Design review of an antibody Fv against a Zavarzinia HTH cro/C1-type domain-containing protein

The target is an HTH cro/C1-type domain-containing protein from Zavarzinia.

Target sequence: MSAARALFAVVTALAQARLEKGLTLEAVASRVGVSAQALDQWERRQVMPRLENLFGWARALGMTIRVTSGEDQ

Starting Fv, numbered sequentially along each chain: VH: QVQLVQSGAEVQKPGASVKVSCKASGYDFDLYGMNWVRQATGQGLEWMGWMLPILGLIGYAQKFQGRVTLTRNTSISTAYMELTSLRSEDTAVYYCATLILKPKGRPSLREYWGQGTLVTVSS VL: DIQLTQSPSSLSASVGDSVTITCRASQGIGKLLAWYQQRPGKVPEVLIYAASTLQSGVPSRFSGSGSGTDFTLTISSLQPEDVATYYCQKRSSNPNTFGQGTRLEIK

Here is the predicted structure of the unmutated complex.
């Protein structure tokens, strides 16, 4: 599994969360501090968000990104 | 043309196990969660759990914790649901379903369901 | 786990009527609610998600409203093809619980 595809899964989950919550691109983009166009490009996977914006995006949706150990011991 | 095609009907005895497959096509299988839902004859819908294939993340409904196991084979875009220690109350149609983000035009969500798999548990 | 209770459990109405089905969540769920239609012998289909967003291809006579714990599905100008069982579902977090269903019949 490539790192890029794992990132696509996160971006897809964030886009789905926005739609499931009934929030507009404009409302979420405002909470993140970016343009609605930028957020739209992220959701369409045309542009990958910078790391700071990825965390801000999750927070704008009431979500948290966590780093955990893999299933190794 | 997203499609979910499930394995055929099963007849099992109490105490046995069943494994239902759900083959996906027409979308990126790895990136979207697969839900499992069942419905006994004349009864309501009952959510069993979901899995996100790319990471193997799983959530089970409390009622099924310990009896249900969700797995996948990403190389053939197929999800599996196994239910163990079967009882007559487990007689139901079992569905897979996925929620897909449609990015063209205005982004929207679309949900797709498999055709269902009848599992009959009888002596 | 959050419980969803639908009212009524069944109803009978005439073509052209307006009907309302309610769904009450045991805890607040914001707008994380979907409505499904299951026609006899068919797989369930989403009508509405995010409490009020109409799924593409669904007739505009279906509408949803609500937030928090109280949600409604309204079918205006009932048609013969609307004979079905309707379910609400909590979405987006474990568990994605369904309501018990509301059976709609045409007189």
């Amino acid at each position: 599994m490539s790192a890029a595809r794992a990132l696509f899964a996160v971006v897809t989950a964030l886009a789905q969360a926005r739609l499931e919550k009934g929030l507009t691109l404009e409302a979420v983009a405002s909470r993140v501090g970016v343009s609605a166009q930028a957020l739209d490009q992220w959701e369409r996977r045309q542009v990958m968000p910078r790391l700071e914006n990825l965390f801000g995006w999750a927070r704008a949706l009431g979500m948290t990104i966590r780093v955990t150990s893999g299933e190794d011991q | 043309q997203v499609q979910l095609v499930q394995s055929g009907a099963e007849v099992q005895k109490p105490g046995a196990s069943v494994k239902v497959s759900c083959k996906a096509s027409g979308y990126d299988f790895d990136l979207y969660g697969m839900n499992w839902v069942r419905q006994a004859t004349g009864q309501g819908l009952e959510w069993m759990g979901w899995m996100l294939p790319i990471l193997g993340l799983i959530g089970y409904a409390q009622k099924f914790q310990g009896r249900v196991t969700l797995t996948r084979n990403t190389s053939i875009s197929t999800a599996y649901m196994e239910l163990t220690s079967l009882r007559s109350e487990d007689t139901a149609v079992y569905y897979c379903a996925t929620l897909i983000l449609k990015p063209k035009g205005r982004p929207s969500l679309r949900e797709y369901w498999g055709q269902g798999t009848l599992v009959t548990v009888s002596s | 786990d959050i419980q969803l209770t639908q009212s009524p459990s069944s109803l009978s109405a005439s073509v052209g009527d307006s009907v309302t089905i309610t769904c009450r969540a045991s805890q607040g769920i914001g707008k994380l609610l979907a409505w499904y239609q299951q026609r006899p012998g068919k797989v369930p289909e989403v009508l509405i998600y995010a409490a009020s967003t109409l799924q593409s291809g669904v007739p505009s006579r279906f509408s949803g409203s609500g937030s928090g714990t109280d949600f409604t599905l309204t079918i205006s100008s009932l048609q013969p093809e609307d004979v079905a069982t309707y379910y609400c579902q909590k979405r987006s977090s474990n568990p994605n619980t369904f309501g018990q269903g509301t059976r709609l019949e045409i007189k």

All structures and binding outcomes here come from computed models, not from measurements.

The first trial makes the swap VH L31W in CDR-H1 of the starting design, the initial reference, and is predicted to bind far worse. The leucine rests against F8 and A9 on a target helix. Tryptophan keeps those contacts and also reaches the target's R45, so the contacts alone do not account for the drop. One possibility is that its broad, rigid ring fits poorly in a space that suits leucine.

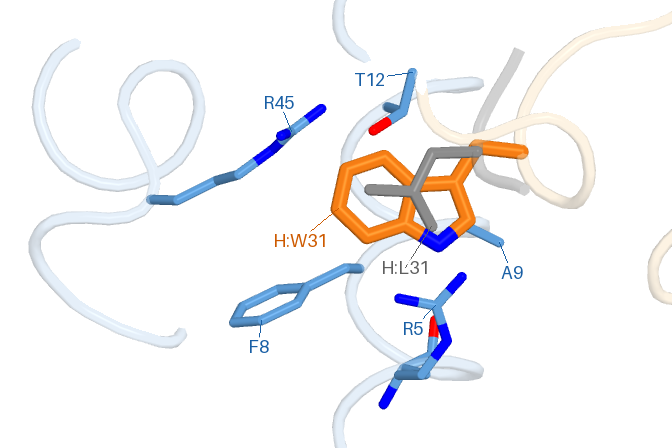
VH L31W near the target's R5, F8, A9, T12 and R45, with the old side chain gray, the new one orange and target residues blue. Dashes in these pictures mark polar contacts in a single prediction; the description keeps to bonds found in a majority of the models.

Next, VH K104Y in CDR-H3 leaves predicted binding about the same. Neither lysine nor tyrosine holds a steady contact with the target, which probably explains why trading a positive charge for an aromatic ring matters so little. The reference keeps its lysine.

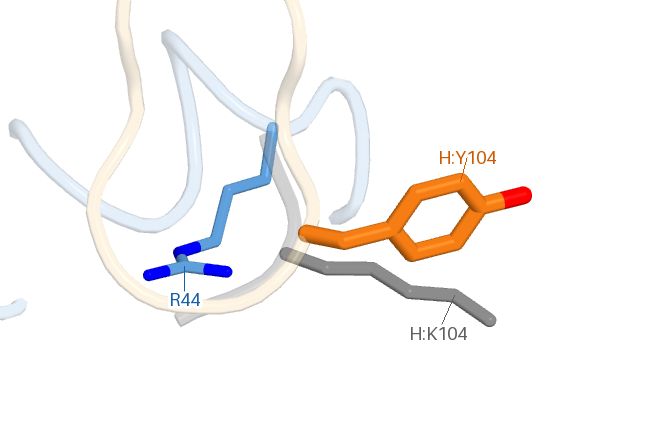
VH K104Y with the target's R44.

VH Y32T, in CDR-H1, is predicted to destabilize the complex. The tyrosine lies against the target's T12 and Q16, one helical turn apart, whereas the much shorter threonine makes no lasting contact. Neighboring VH L31 picks up a contact with the target's R5. The lost packing may contribute to the decline, and the swap is dropped.

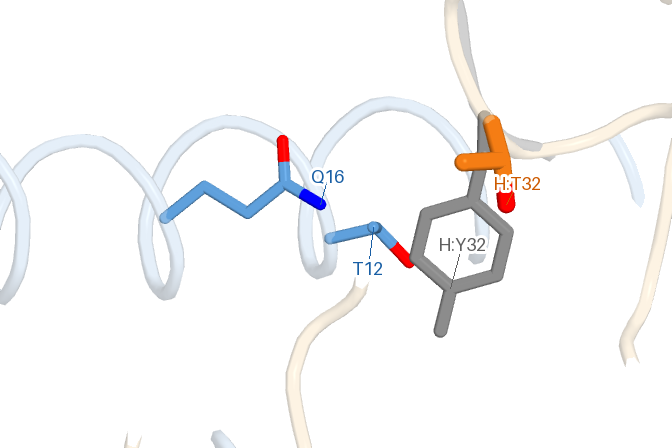
VH Y32T with the target's T12 and Q16.

With VH L31H, the design is predicted to bind far worse. Histidine still touches the target's F8 and A9 and adds a hydrogen bond to the backbone of its R5, while VH Y32 loses contact with the target's Q16. Two different rings have now fared badly here despite each adding an interaction, which suggests that this nonpolar patch prefers an aliphatic side chain.

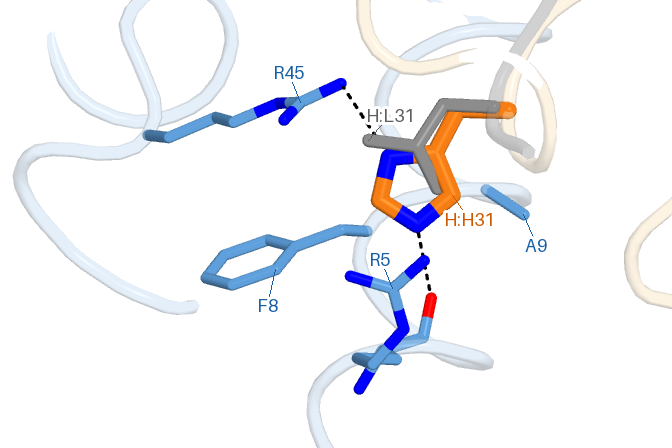
VH L31H with the target's R5, F8, A9 and R45.

The swap VH D30G, also in CDR-H1, has little effect on the predicted stability of the complex. The aspartate forms a salt bridge with the target's R5, which glycine only grazes. That bridge appears dispensable, perhaps because VH D28 also pairs with the same arginine. The reference retains D30.

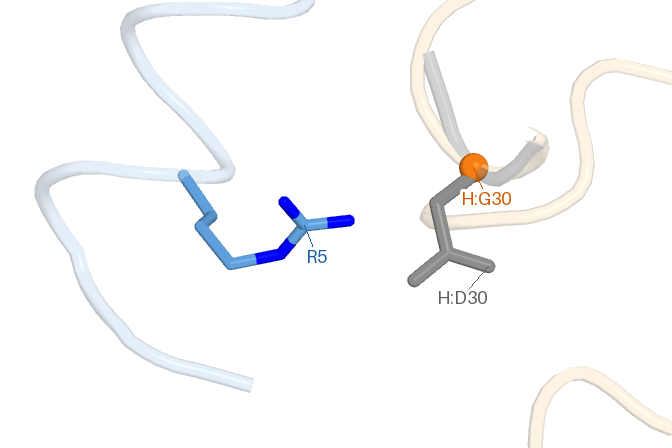
VH D30G with the target's R5.

VH Y32R is predicted to bind worse than the reference. Arginine is long enough to keep the packing on the target's T12, and it hydrogen-bonds to Q16, where tyrosine packed. Meanwhile VH L99 trades its backbone hydrogen bond to that glutamine for a packing contact, and VH L31 gains contact with the target's R5. The new hydrogen bond thus comes at the expense of an existing one, and may not repay the cost of bringing a charge into the interface.

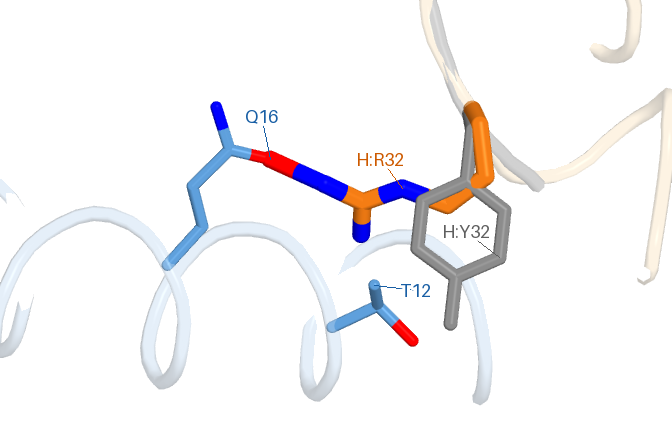
VH Y32R with the target's T12 and Q16.

In CDR-H3, VH L109N is predicted to destabilize the complex. Leucine spans the target's Q16, L19 and E20, but asparagine keeps only L19, and the binder shifts on the target. VH D28 and D30 lose their salt bridges to the target's R5, and VH L31 leaves its A9. New contacts appear from VH L31 to the target's R45, from VH Y32 to its L19, and from the VH G33 backbone to its Q16. The leucine probably helps hold the pose by covering nonpolar surface that a small amide covers poorly.

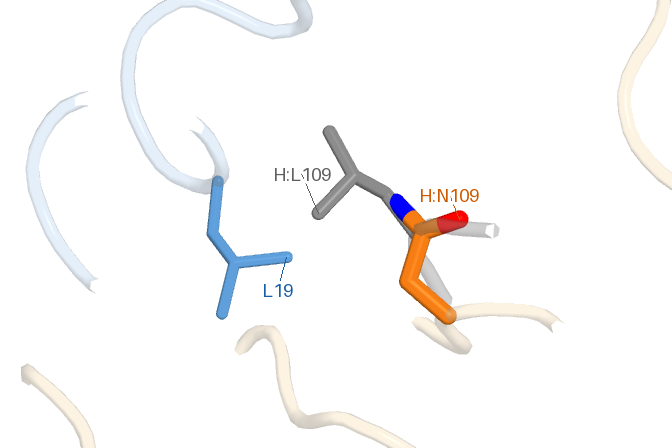
VH L109N with the target's L19, the old binder laid onto the new pose.

VH I54M, in CDR-H2, is predicted to bind about as well as the reference. Isoleucine contacts the target's M1, R5 and A9, and methionine keeps these and adds A6. Either hydrophobic side chain seems adequate at this end of the helix, and the isoleucine stays.

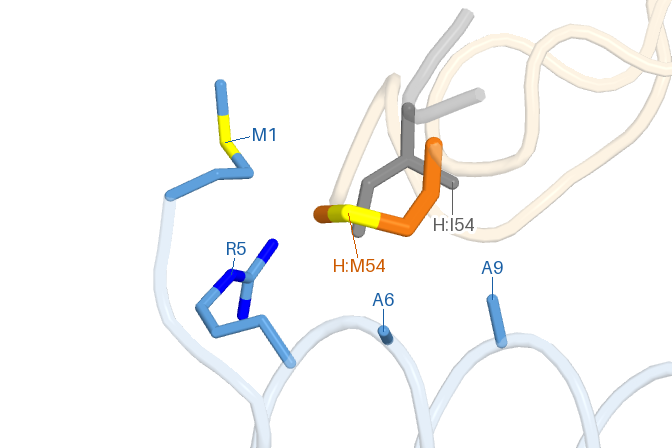
VH I54M with the target's M1, R5, A6 and A9.

The paired swap VH L109Y/VL R91Y is predicted to destabilize the complex severely. In the reference, VH L109 covers the target's Q16, L19 and E20, while VL R91 in CDR-L3 packs against E20 and forms a salt bridge with it. The variant cannot be placed reliably on the target, so its contacts are unknown. Crowding by the rings and loss of the charge pair are both plausible causes, but neither swap can be blamed individually.

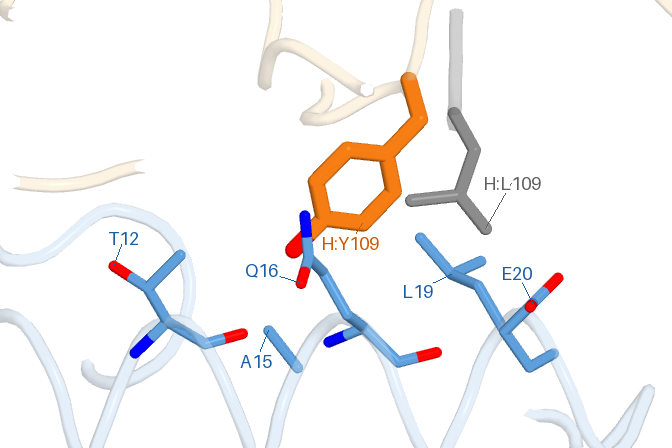
VH L109Y with the target's T12, A15, Q16, L19 and E20, the variant laid onto the earlier design's pose.

Combining VH Y32A/P107A leaves predicted binding roughly unchanged. Alanine at 32 gives up the packing on the target's T12 and Q16. In CDR-H3, alanine at 107 merely skirts the target's R18, L19, D40, E43 and R44, as proline does. VH L101 gains contact with the target's A15, and VH L99 loses its backbone hydrogen bond to Q16. The contacts do not explain why removing the tyrosine is tolerated here when threonine and arginine were not. The two swaps might offset each other, and neither is kept.

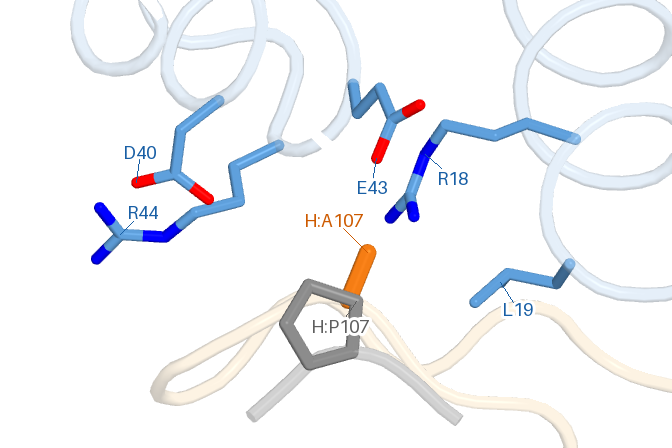
VH P107A with the target's R18, L19, D40, E43 and R44.

VH P103T, in CDR-H3, is predicted to stabilize the complex. The proline meets the target's R44 through a backbone hydrogen bond. Threonine preserves that bond and also packs against the arginine, while VH L101 comes to rest on the target's A15. Releasing the constraint of the proline ring may let the loop settle closer to the target. This design becomes the reference.

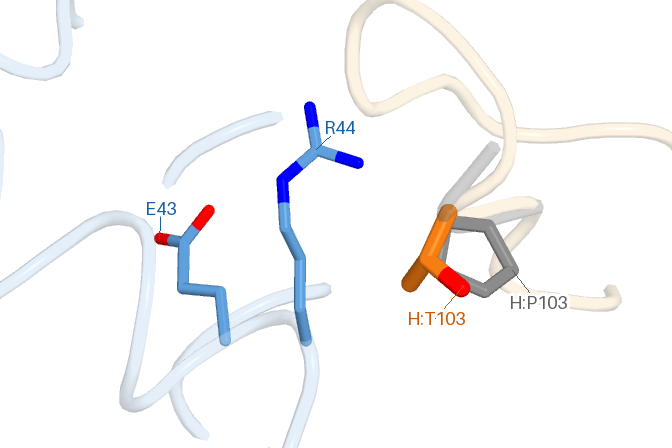
VH P103T with the target's E43 and R44.

On that background, VH P107E/VL L32S is predicted to bind better. Where proline made only glancing contact, glutamate forms a salt bridge with the target's R18 and packs on E43, although it sits close to the like charges of D40 and E43. In CDR-L1, serine gives up most of leucine's contact with the target's E20 and K21, and VH I54 separately loses contact with the target's A9. The salt bridge is an appealing explanation, but taking a hydrophobic side chain away from charged surface could also help, and the trial cannot separate the two. Both swaps enter the reference.

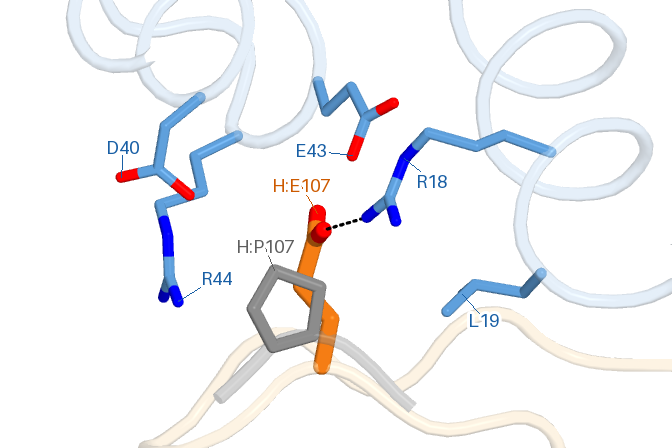
VH P107E with the target's R18, L19, D40, E43 and R44.

The CDR-H3 swap VH G105S is predicted to bind worse. Glycine's backbone hydrogen-bonds to the target's R44, whereas serine has no stable contact. VH E107 also moves away from the target's D40 and E43, easing the like-charge proximity but losing its packing on E43. Glycine can adopt backbone angles that other residues resist, so the loop may need it to reach R44. The glycine stays.

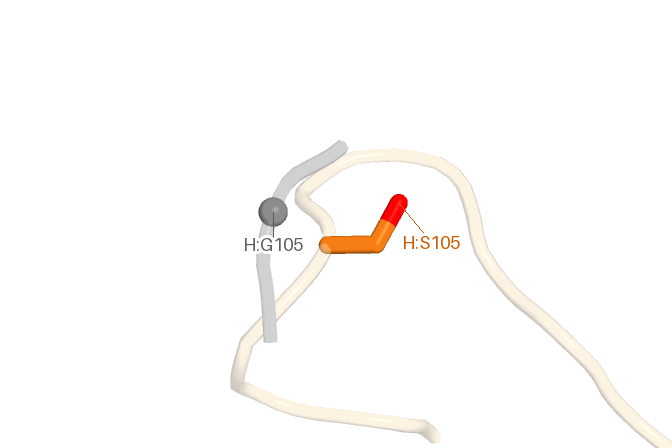
VH G105S, with no target residue close enough to be drawn.

For VH L31I, the prediction is a more stable complex. Isoleucine packs on the target's F8 and A9 just as leucine does, so the contacts reveal no cause. The two are equal in size and both aliphatic, and branching nearer the backbone may simply give a snugger fit. That reading agrees with the poor showing of tryptophan and histidine here. The isoleucine is carried into the reference.

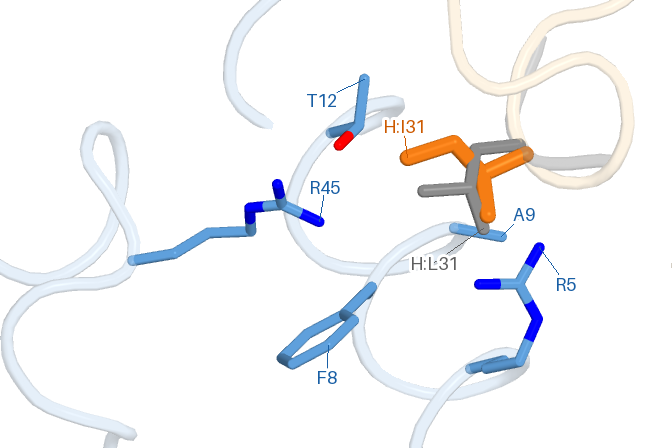
VH L31I with the target's R5, F8, A9, T12 and R45.

The double swap VH D28V/L57Y is predicted to bind far worse. In the reference, D28 in CDR-H1 forms a salt bridge with the target's R5, and L57 in CDR-H2 makes no persistent contact. The variant yields no trustworthy pose. Losing the charge pair is a reasonable suspect, but a bulky tyrosine could also disturb CDR-H2, so the cause remains open.

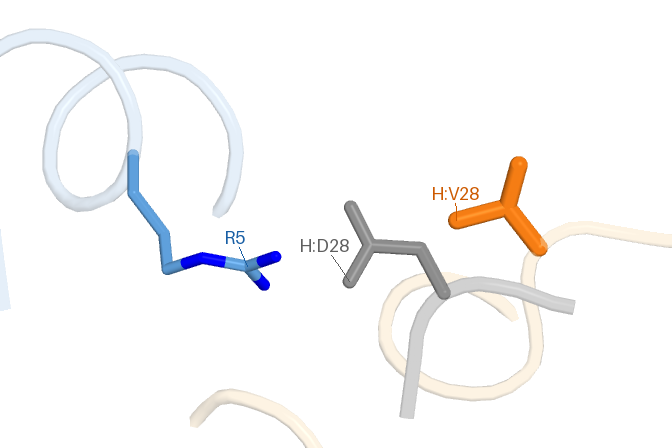
VH D28V with the target's R5.

VH D30K is predicted to destabilize the complex greatly. The salt bridge to the target's R5 gives way to a lysine close to that same positive charge. Farther off, VH L101 loses contact with the target's A15, and VH E107 with its R44. Since glycine was tolerated here in the starting design, repulsion is a likelier cause than the missing bridge. The reference is unchanged.

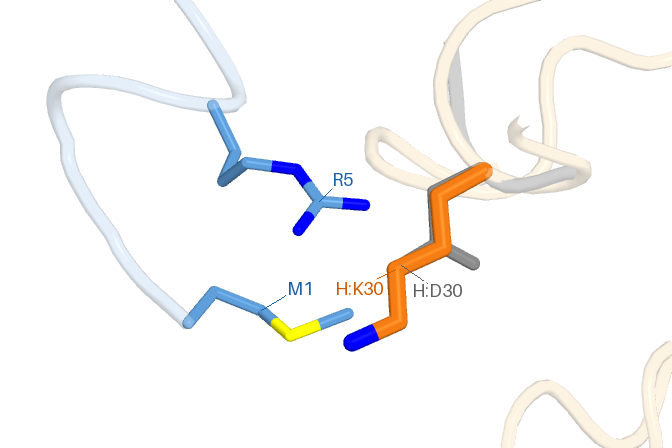
VH D30K with the target's M1 and R5.

With VH L57I, predicted binding stays about level. Neither side chain engages the target steadily. Nearby, VH L55 gains contact with the target's M1 and VH I54 loses its A6, while VH L101 loses the target's A15. A conservative swap away from the contact surface seems to make little net difference, and it is not adopted.

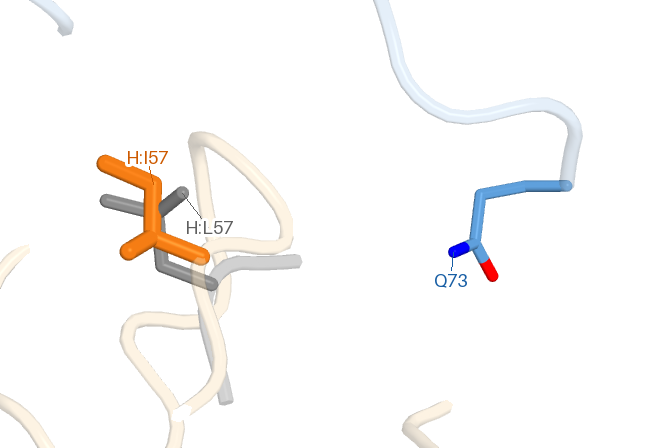
VH L57I with the target's Q73.

The best design overall carries VH L31I/P103T/P107E and VL L32S. It is predicted to bind far better than the starting Fv, and its interface is modelled with confidence.

Final Fv: VH: QVQLVQSGAEVQKPGASVKVSCKASGYDFDIYGMNWVRQATGQGLEWMGWMLPILGLIGYAQKFQGRVTLTRNTSISTAYMELTSLRSEDTAVYYCATLILKTKGRESLREYWGQGTLVTVSS VL: DIQLTQSPSSLSASVGDSVTITCRASQGIGKSLAWYQQRPGKVPEVLIYAASTLQSGVPSRFSGSGSGTDFTLTISSLQPEDVATYYCQKRSSNPNTFGQGTRLEIK

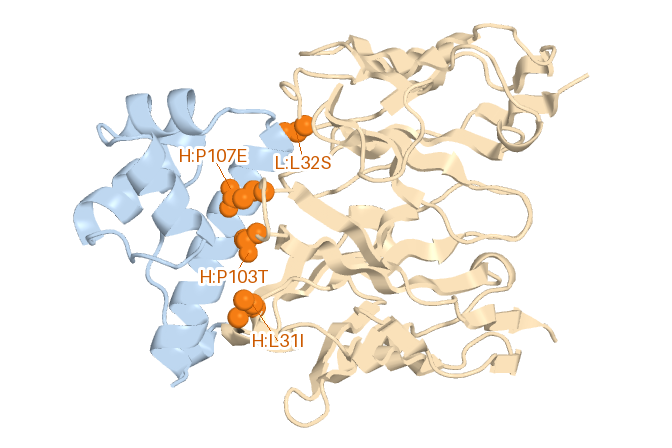
The whole final complex, with the target pale blue, the binder pale orange and the side chains that differ from the start as orange spheres.

Along the target's helical face from R5 to E20, the predictions favor well-fitted nonpolar packing flanked by complementary charges. The target's F8 and A9 are best served by an aliphatic residue at VH 31, with isoleucine ahead of leucine. Its Q16, L19 and E20 favor leucine at VH 109. Tyrosine at VH 32 is the safest choice over T12 and Q16, though alanine was tolerated in a paired swap. At one end, the target's R5 pairs with VH D28 and D30, of which D30 can be neutral. At the other, its E20 pairs with VL R91. D28 and R91 are prudent to keep, although neither was changed alone.

Around the target's R44, the predictions favor threonine at VH 103 and glycine at VH 105, both making backbone hydrogen bonds to it. Glutamate at VH 107, facing the target's R18, is favored together with serine at VL 32. There appears to be some latitude at VH 54, 57 and 104, within the swaps tried.

The predictions argue against rings at VH 31, a positive charge at VH 30, a small polar residue at VH 109 and even a small side chain at VH 105. On this target, an added contact counts for little in the models unless shape and charge also fit.